# Designing a helical minibinder against a Pseudomonas HPt domain

The site on this HPt domain-containing protein from Pseudomonas poses a mixed chemical problem. Leucine, valine and methionine side chains lie among acidic and neutral polar ones on a mostly helical surface. A binder, here of 93 residues, has to cover the nonpolar groups without stranding the polar ones away from water or a partner.

Target sequence: MSNNPVDYNVLSTLREVMETEYPLLVEVFMDDSVTRINEMVQLLDNPSFSTSSAASLENLGLMAHSFKGSTGNMGATHLSELCLQLEEQGRGIVATDEARIRLLVSQIEAEFTAVRDIFERELQLCHAGH

Starting binder: MSEESARELIRRFIRAFRDRDAEKLEELLEEFMEMLEEYGDDFDKADGPPSDAALLIQFLDIIERQFRPMGLPELWDIVDVLRDILEELAEER

Every structure and outcome here is a computed view of the interface, not something measured at the bench.

## 1. Positions 11 and 65

The first variant changes R to G at position 11 and R to Y at position 65. In helix 1, binder R11 hydrogen bonds to the target's V17 backbone, lies against M18, E19 and E21, and forms a salt bridge with E19. In helix 3, R65 pairs with target D32 and E39 while resting against the like-charged R36.

The predicted binding is weaker than for the starting design. G11 has no lasting contact, while Y65 meets target T35, R36 and E39, hydrogen bonding to the last. Losing salt bridges to an acidic surface is a plausible cause, but the cost cannot be divided between the mutations.

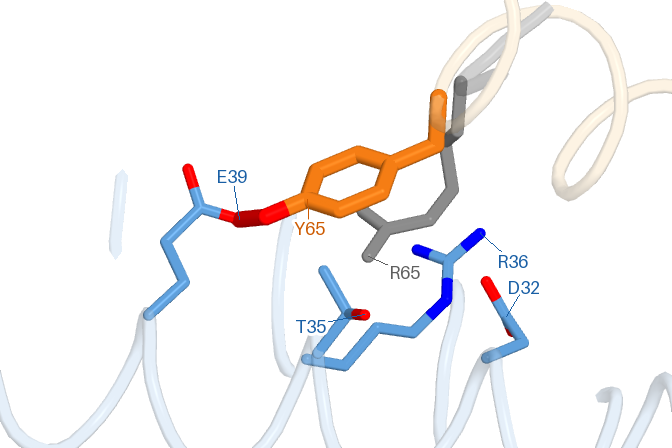
R to Y at position 65 near target D32, T35, R36 and E39, with the old side chain gray, the new one orange and the target's residues blue. Throughout, dashed lines are the polar contacts of just the one model drawn; the text goes by what most predictions agree on, which may be fewer bonds.

## 2. Position 49

The mutation is P to S at position 49, a loop residue that grazes target T13.

It likely disfavors complex formation strongly, and no reliable binding arrangement emerges. So light a contact hardly explains this, though serine may loosen the loop.

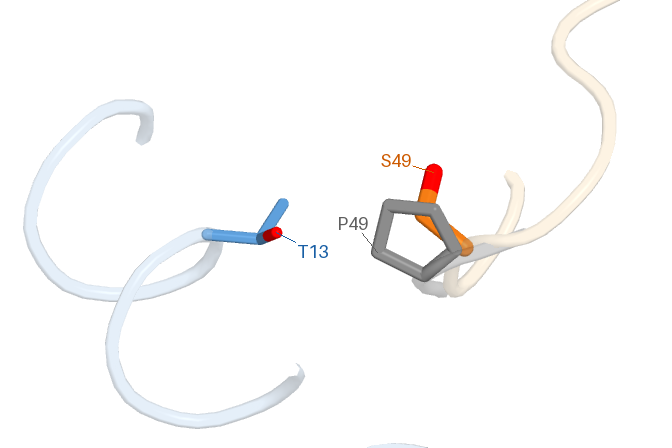
P to S at position 49, with target T13.

## 3. Position 59

This variant changes F to Y at position 59 in helix 3, where the phenylalanine makes no consistent target contact.

It is predicted to bind far less avidly than the starting design, and its placement is uncertain. The only addition is a hydroxyl, which may suit nonpolar surroundings poorly.

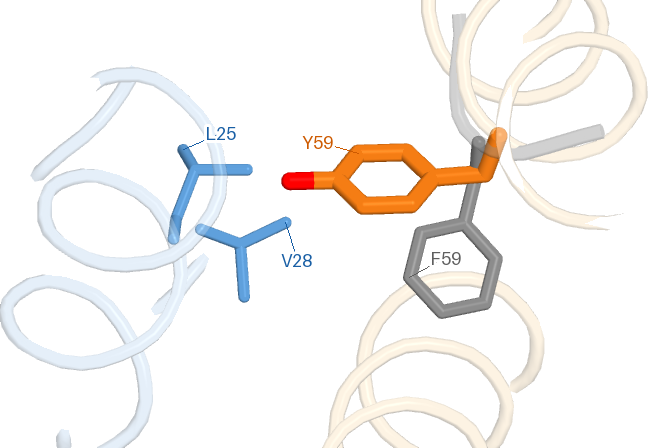
F to Y at position 59, with target L25 and V28.

## 4. Positions 17 and 58

Here the mutations are F to R at position 17 and Q to S at position 58. Binder F17, in helix 1, leans on target V28. Q58, in helix 3, hydrogen bonds to target S70 and N73.

The pair is expected to be very detrimental to binding, and the complex cannot be modelled with confidence. A charge beside valine or a shortened polar side chain could each be responsible.

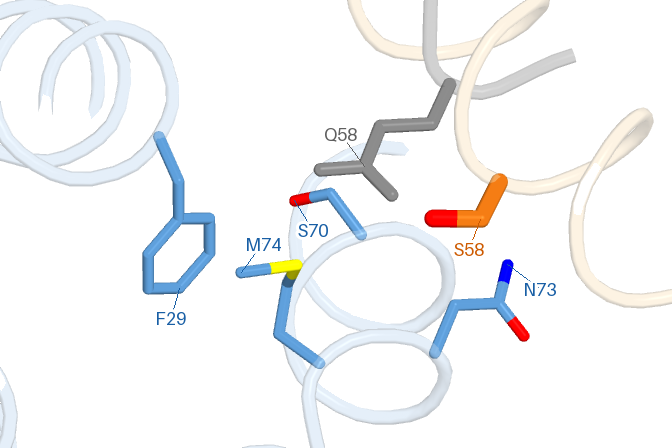
Q to S at position 58, with target F29, S70, N73 and M74.

## 5. Position 54

The change is A to L at position 54 in helix 3, whose backbone hydrogen bonds to target N73.

Binding is predicted to weaken relative to the starting design. The backbone bond survives, but leucine adds no contact and binder Q58 loses its hydrogen bond to target S70. The extra bulk may nudge helix 3 out of alignment.

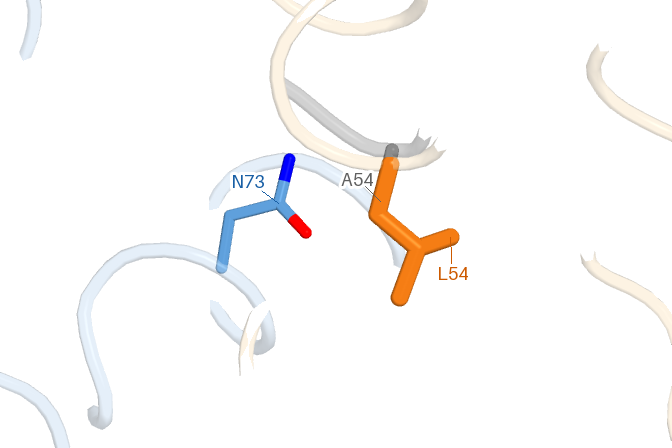
A to L at position 54, with target N73.

## 6. Position 90

This variant changes A to E at position 90 in helix 4, where alanine has no regular contact with the target.

The mutation likely favors complex formation, and the variant becomes the best design so far. E90 makes no regular contact either, so the interface does not explain the gain. The variants that follow carry E90.

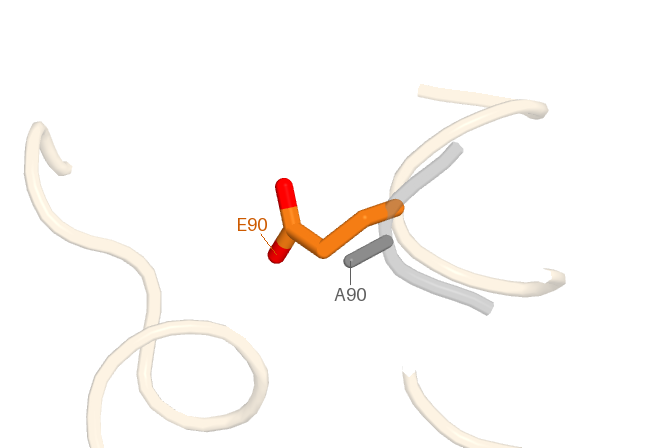
A to E at position 90, with no target residue close enough to be drawn.

## 7. Position 59

The mutation is F to Y at position 59, now on the E90 background, where the binder's ring rests against target L25.

The variant is expected to bind far less avidly than the best design so far, again without a dependable placement. A hydroxyl near leucine could give up water and find no partner, although it might instead disturb the binder's own packing.

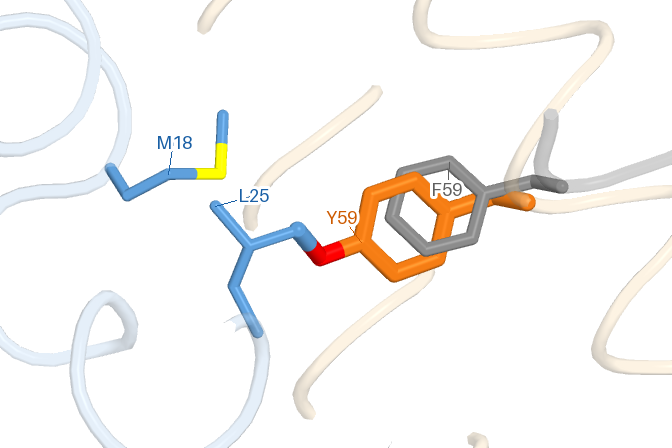
F to Y at position 59, with target M18 and L25.

## 8. Positions 54 and 58

Two helix 3 residues change, A to S at position 54 and Q to S at position 58. The A54 backbone bonds to target N73, and Q58 reaches both S70 and N73.

Together they are predicted to be very detrimental to binding. Both serines hydrogen bond to N73, but position 58 no longer reaches S70, and binder I14 loses touch with target E21 and V28. An extra bond to N73 apparently cannot make up for these losses.

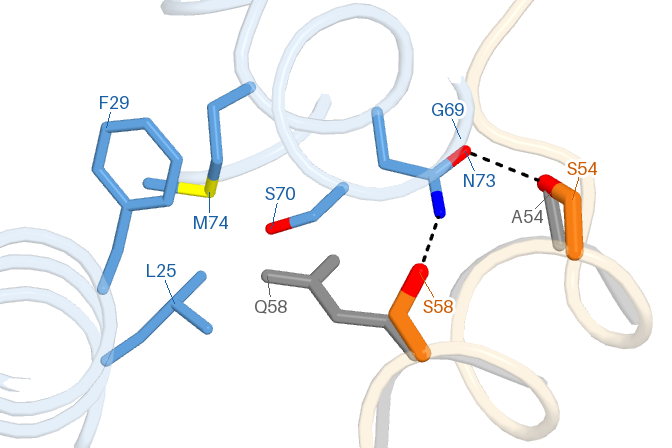
Q to S at position 58 and A to S at position 54, with target residues including F29, S70, N73 and M74.

## 9. Positions 25 and 54

This variant combines L to S at position 25 with A to S at position 54. The binder's L25, in helix 2, has no persistent target contact, while A54 bonds to target N73 through its backbone.

Predicted binding falls sharply against the best design so far. S54 adds a hydrogen bond to N73, S25 stays off the interface, and binder I14 loses target E21. Removing a leucine could weaken the helical bundle, but this variant alone cannot assign the cause.

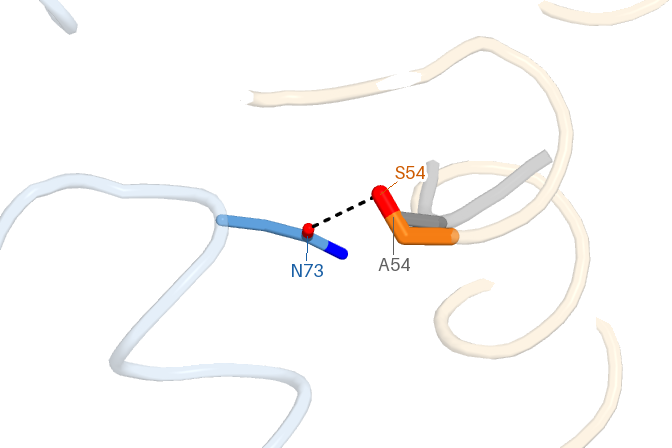
A to S at position 54, with target N73.

## 10. Position 69

The mutation is P to R at position 69 in helix 3, a proline with no sustained target contact.

It likely disfavors complex formation strongly. R69 only brushes target T35, while binder I14 loses target V28 and Q58 loses its bond to S70. These distant changes suggest that the proline helps set the binder's shape.

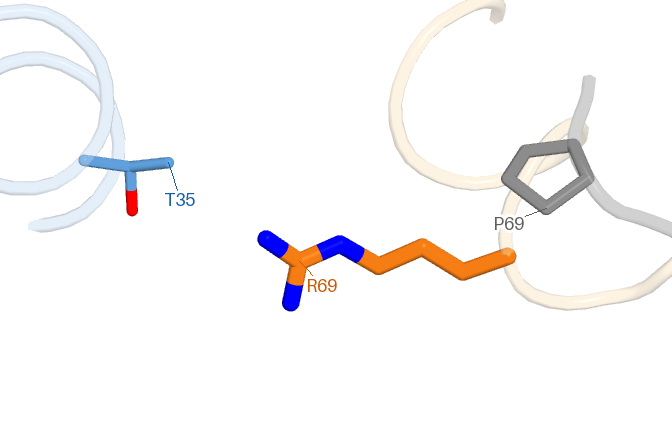
P to R at position 69, with target T35.

## 11. Position 54

Here A to S at position 54 stands alone, at the residue whose backbone bonds to target N73.

The variant is expected to bind about as well as the best design so far and is not carried forward. Serine keeps the backbone bond and adds another to N73, perhaps merely replacing a bond to water. This points to the mutations at binder positions 58 and 25 as the likely liabilities in variants 8 and 9.

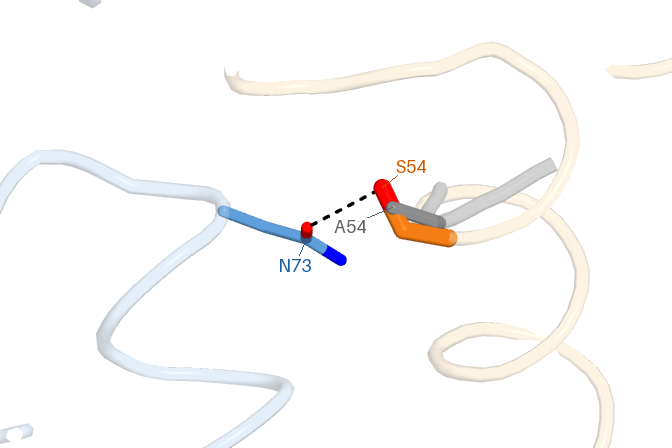
A to S at position 54, with target N73.

## 12. Positions 49 and 72

Two loop residues change, P to A at position 49 and L to H at position 72. Binder P49 lightly touches target V10 and T13, and L72 makes no stable contact.

The pair is computed to be neutral for binding and is not kept. A49 retains the light contacts and H72 gains none. Proline thus seems dispensable at 49, so the earlier result with serine may reflect polarity more than loop flexibility.

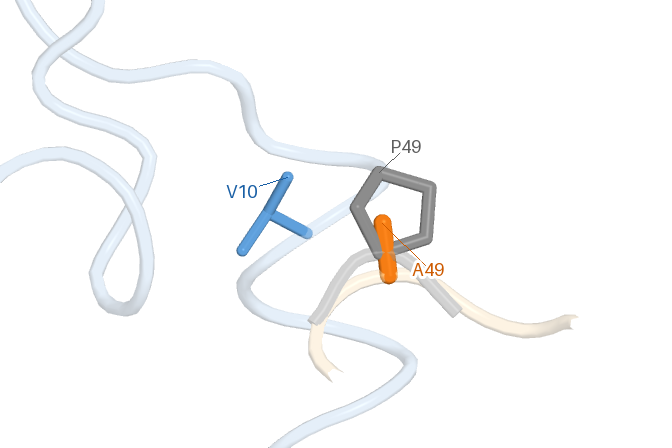
P to A at position 49, with target V10.

## 13. Position 58

The sole mutation is Q to S at position 58, the binder glutamine that lies against target S70 and hydrogen bonds to both it and N73.

Binding is predicted to be much weaker than for the best design so far. S58 keeps only the bond to N73. Binder R7 also loses a salt bridge with target E16, I14 loses V28, and F59 loses L25. Glutamine's longer reach probably helps seat the whole interface, and its loss could account for variant 8.

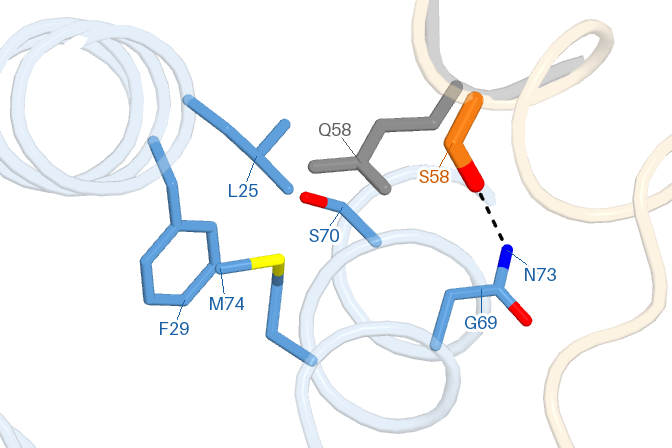
Q to S at position 58, with target residues including F29, S70, N73 and M74.

## 14. Positions 17 and 18

This variant changes F to L at position 17 and R to A at position 18, both in helix 1. Binder F17 sits against target V28, and R18 against L24.

The pair likely favors complex formation, giving a new best design so far that carries both mutations. L17 only skims V28, and A18 still meets L24. Binder R15 shifts its packing from target E21 to L24, and R65 gains a hydrogen bond to T35, although I62 loses V28. Smaller side chains may let the helix settle better, but neither mutation can be credited alone.

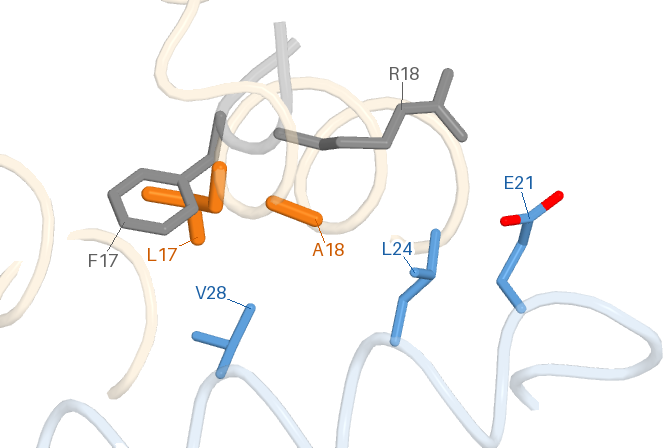
R to A at position 18 and F to L at position 17, with target E21, L24 and V28.

## 15. Position 18

The mutation is A to H at position 18, where the binder's alanine touches target L24.

The variant is predicted to bind more avidly than the best design so far, and it takes that place. H18 lies against target L24, E27 and V28 and hydrogen bonds to E27. The compact ring appears to suit this mixed patch, covering nonpolar surface while offering a donor to the carboxylate.

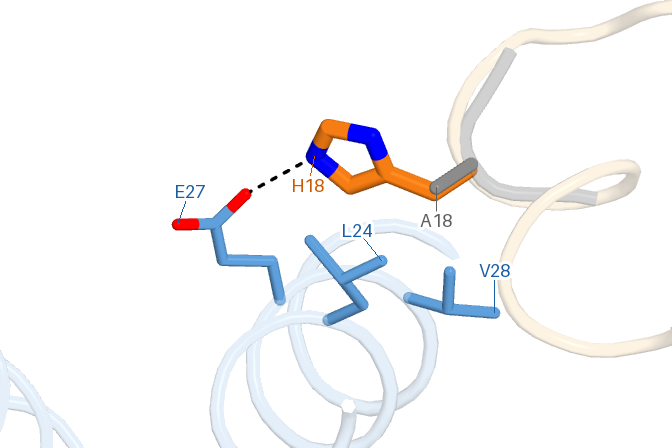
A to H at position 18, with target L24, E27 and V28.

## 16. Positions 7 and 14

The helix 1 mutations here are R to Y at position 7 and I to L at position 14. Binder R7 lies along target V17, and I14 nestles among M18, E21, L24, L25 and V28.

The mutations are expected to be very detrimental to binding. Both new side chains keep the same neighbors, yet binder H18 loses its contact and hydrogen bond with target E27, and R11 no longer packs against E19. Altered branching at 14 or the lost charge at 7 may shift the helix.

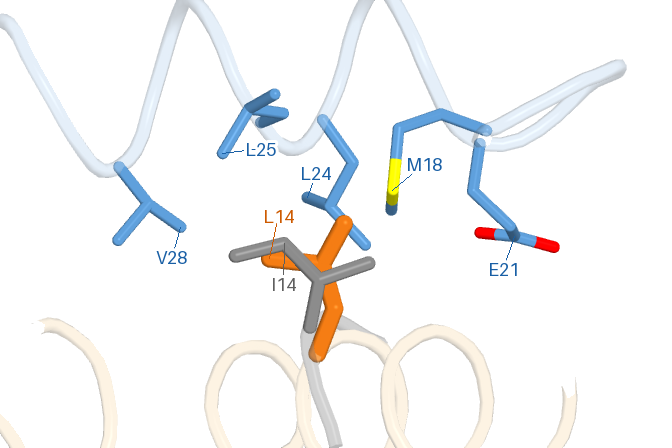
I to L at position 14, with target M18, E21, L24, L25 and V28.

## 17. Positions 10 and 54

This variant pairs I to F at position 10 with A to S at position 54. Binder I10, in helix 1, presses against target M18, and the A54 backbone bonds to N73.

The prediction is weaker binding than for the best design so far. F10 makes only glancing contact with target V17 and M18, while S54 adds its bond to N73. Since serine was neutral on an earlier background, a poorly fitting ring is the likelier cause.

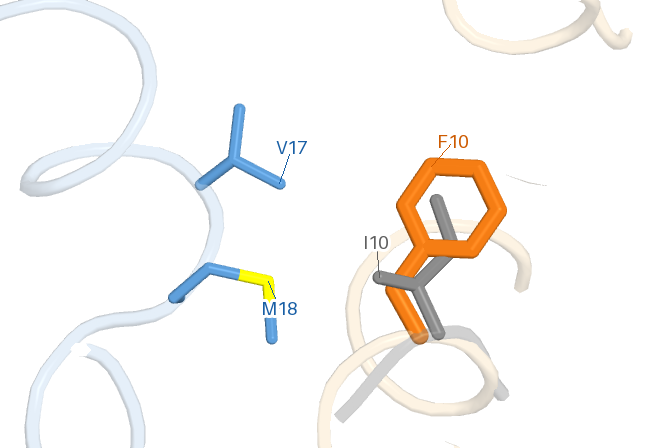
I to F at position 10, with target V17 and M18.

## 18. Positions 54 and 65

The changes are A to Q at position 54 and R to Q at position 65. Binder A54 holds its backbone bond to target N73, while R65 forms salt bridges with D32 and E39 and a hydrogen bond with T35.

The pair likely disfavors complex formation strongly. In the new pose, Q54 has no lasting contact, Q65 keeps only a backbone hydrogen bond involving target R36, and binder Q58 loses its bond to S70. Bulk at 54 and lost charge at 65 are both plausible causes.

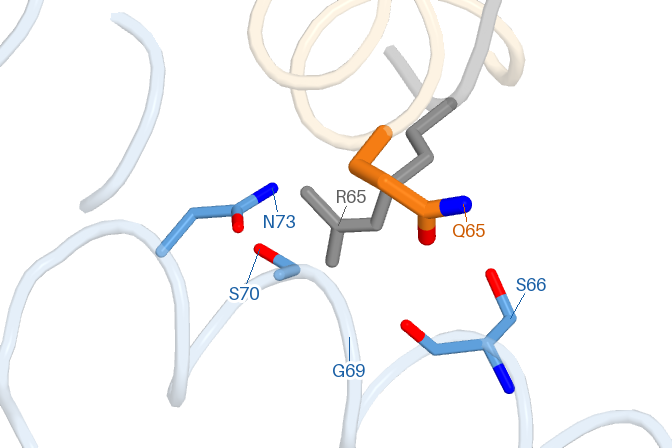
R to Q at position 65, with the old binder laid onto the new pose and target S66, G69, S70 and N73 drawn.

## 19. Positions 59 and 76

This variant changes F to Y at position 59 and W to A at position 76. Binder F59 contacts target L25, while W76, in helix 4, has no consistent target contact.

The variant is predicted to bind far less avidly than the best design so far. Y59 still meets L25, and binder D61 gains a salt bridge with target R36, but I14 loses E21 and V28. Tyrosine's earlier results make it a suspect, though removing tryptophan could also unsettle the fold.

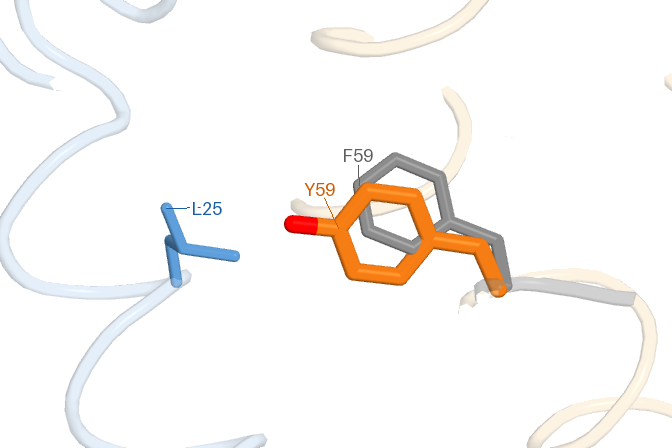
F to Y at position 59, with target L25.

## What the predictions favor

The best design overall is variant 15, which differs from the start by F to L at position 17, R to H at position 18 and A to E at position 90. Its modelled interface is confident, and it is predicted to bind far better than the starting design.

Final binder: MSEESARELIRRFIRALHDRDAEKLEELLEEFMEMLEEYGDDFDKADGPPSDAALLIQFLDIIERQFRPMGLPELWDIVDVLRDILEELEEER

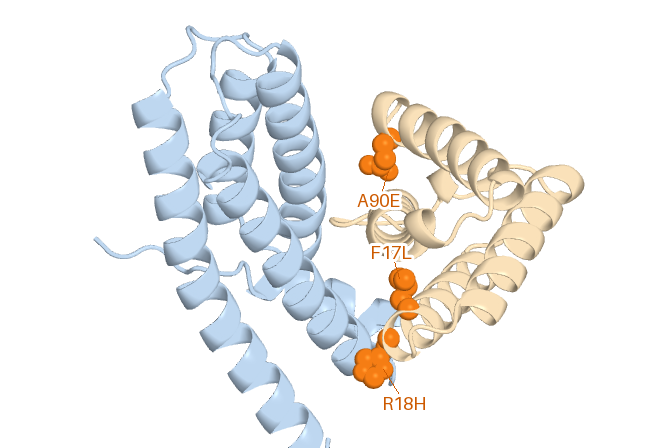
The whole final complex, with the target pale blue, the binder pale orange and the side chains that differ from the start as orange spheres.

The predictions favor nonpolar side chains over the target's M18, L24, L25 and V28, supplied by binder I10, I14 and F59, with L17 at the margin. Where that patch meets target E27, position 18 benefits from a ring that can also donate a hydrogen bond. Position 58 needs enough polar reach to join target S70 and N73, and position 54 should stay small.

Arginines at binder positions 11, 15 and 65 complement target E19, E21, D32 and E39, although none is tested in isolation. E90 is favored for reasons the contacts leave unexplained.

The predictions argue against tyrosine at binder position 59, serine at 49 or 58, leucine at 54 and arginine at 69. They also suggest caution in removing large hydrophobic residues away from the interface. An added hydrogen bond does not guarantee better predicted binding, and the existing fit of helices 1 and 3 seems worth preserving first.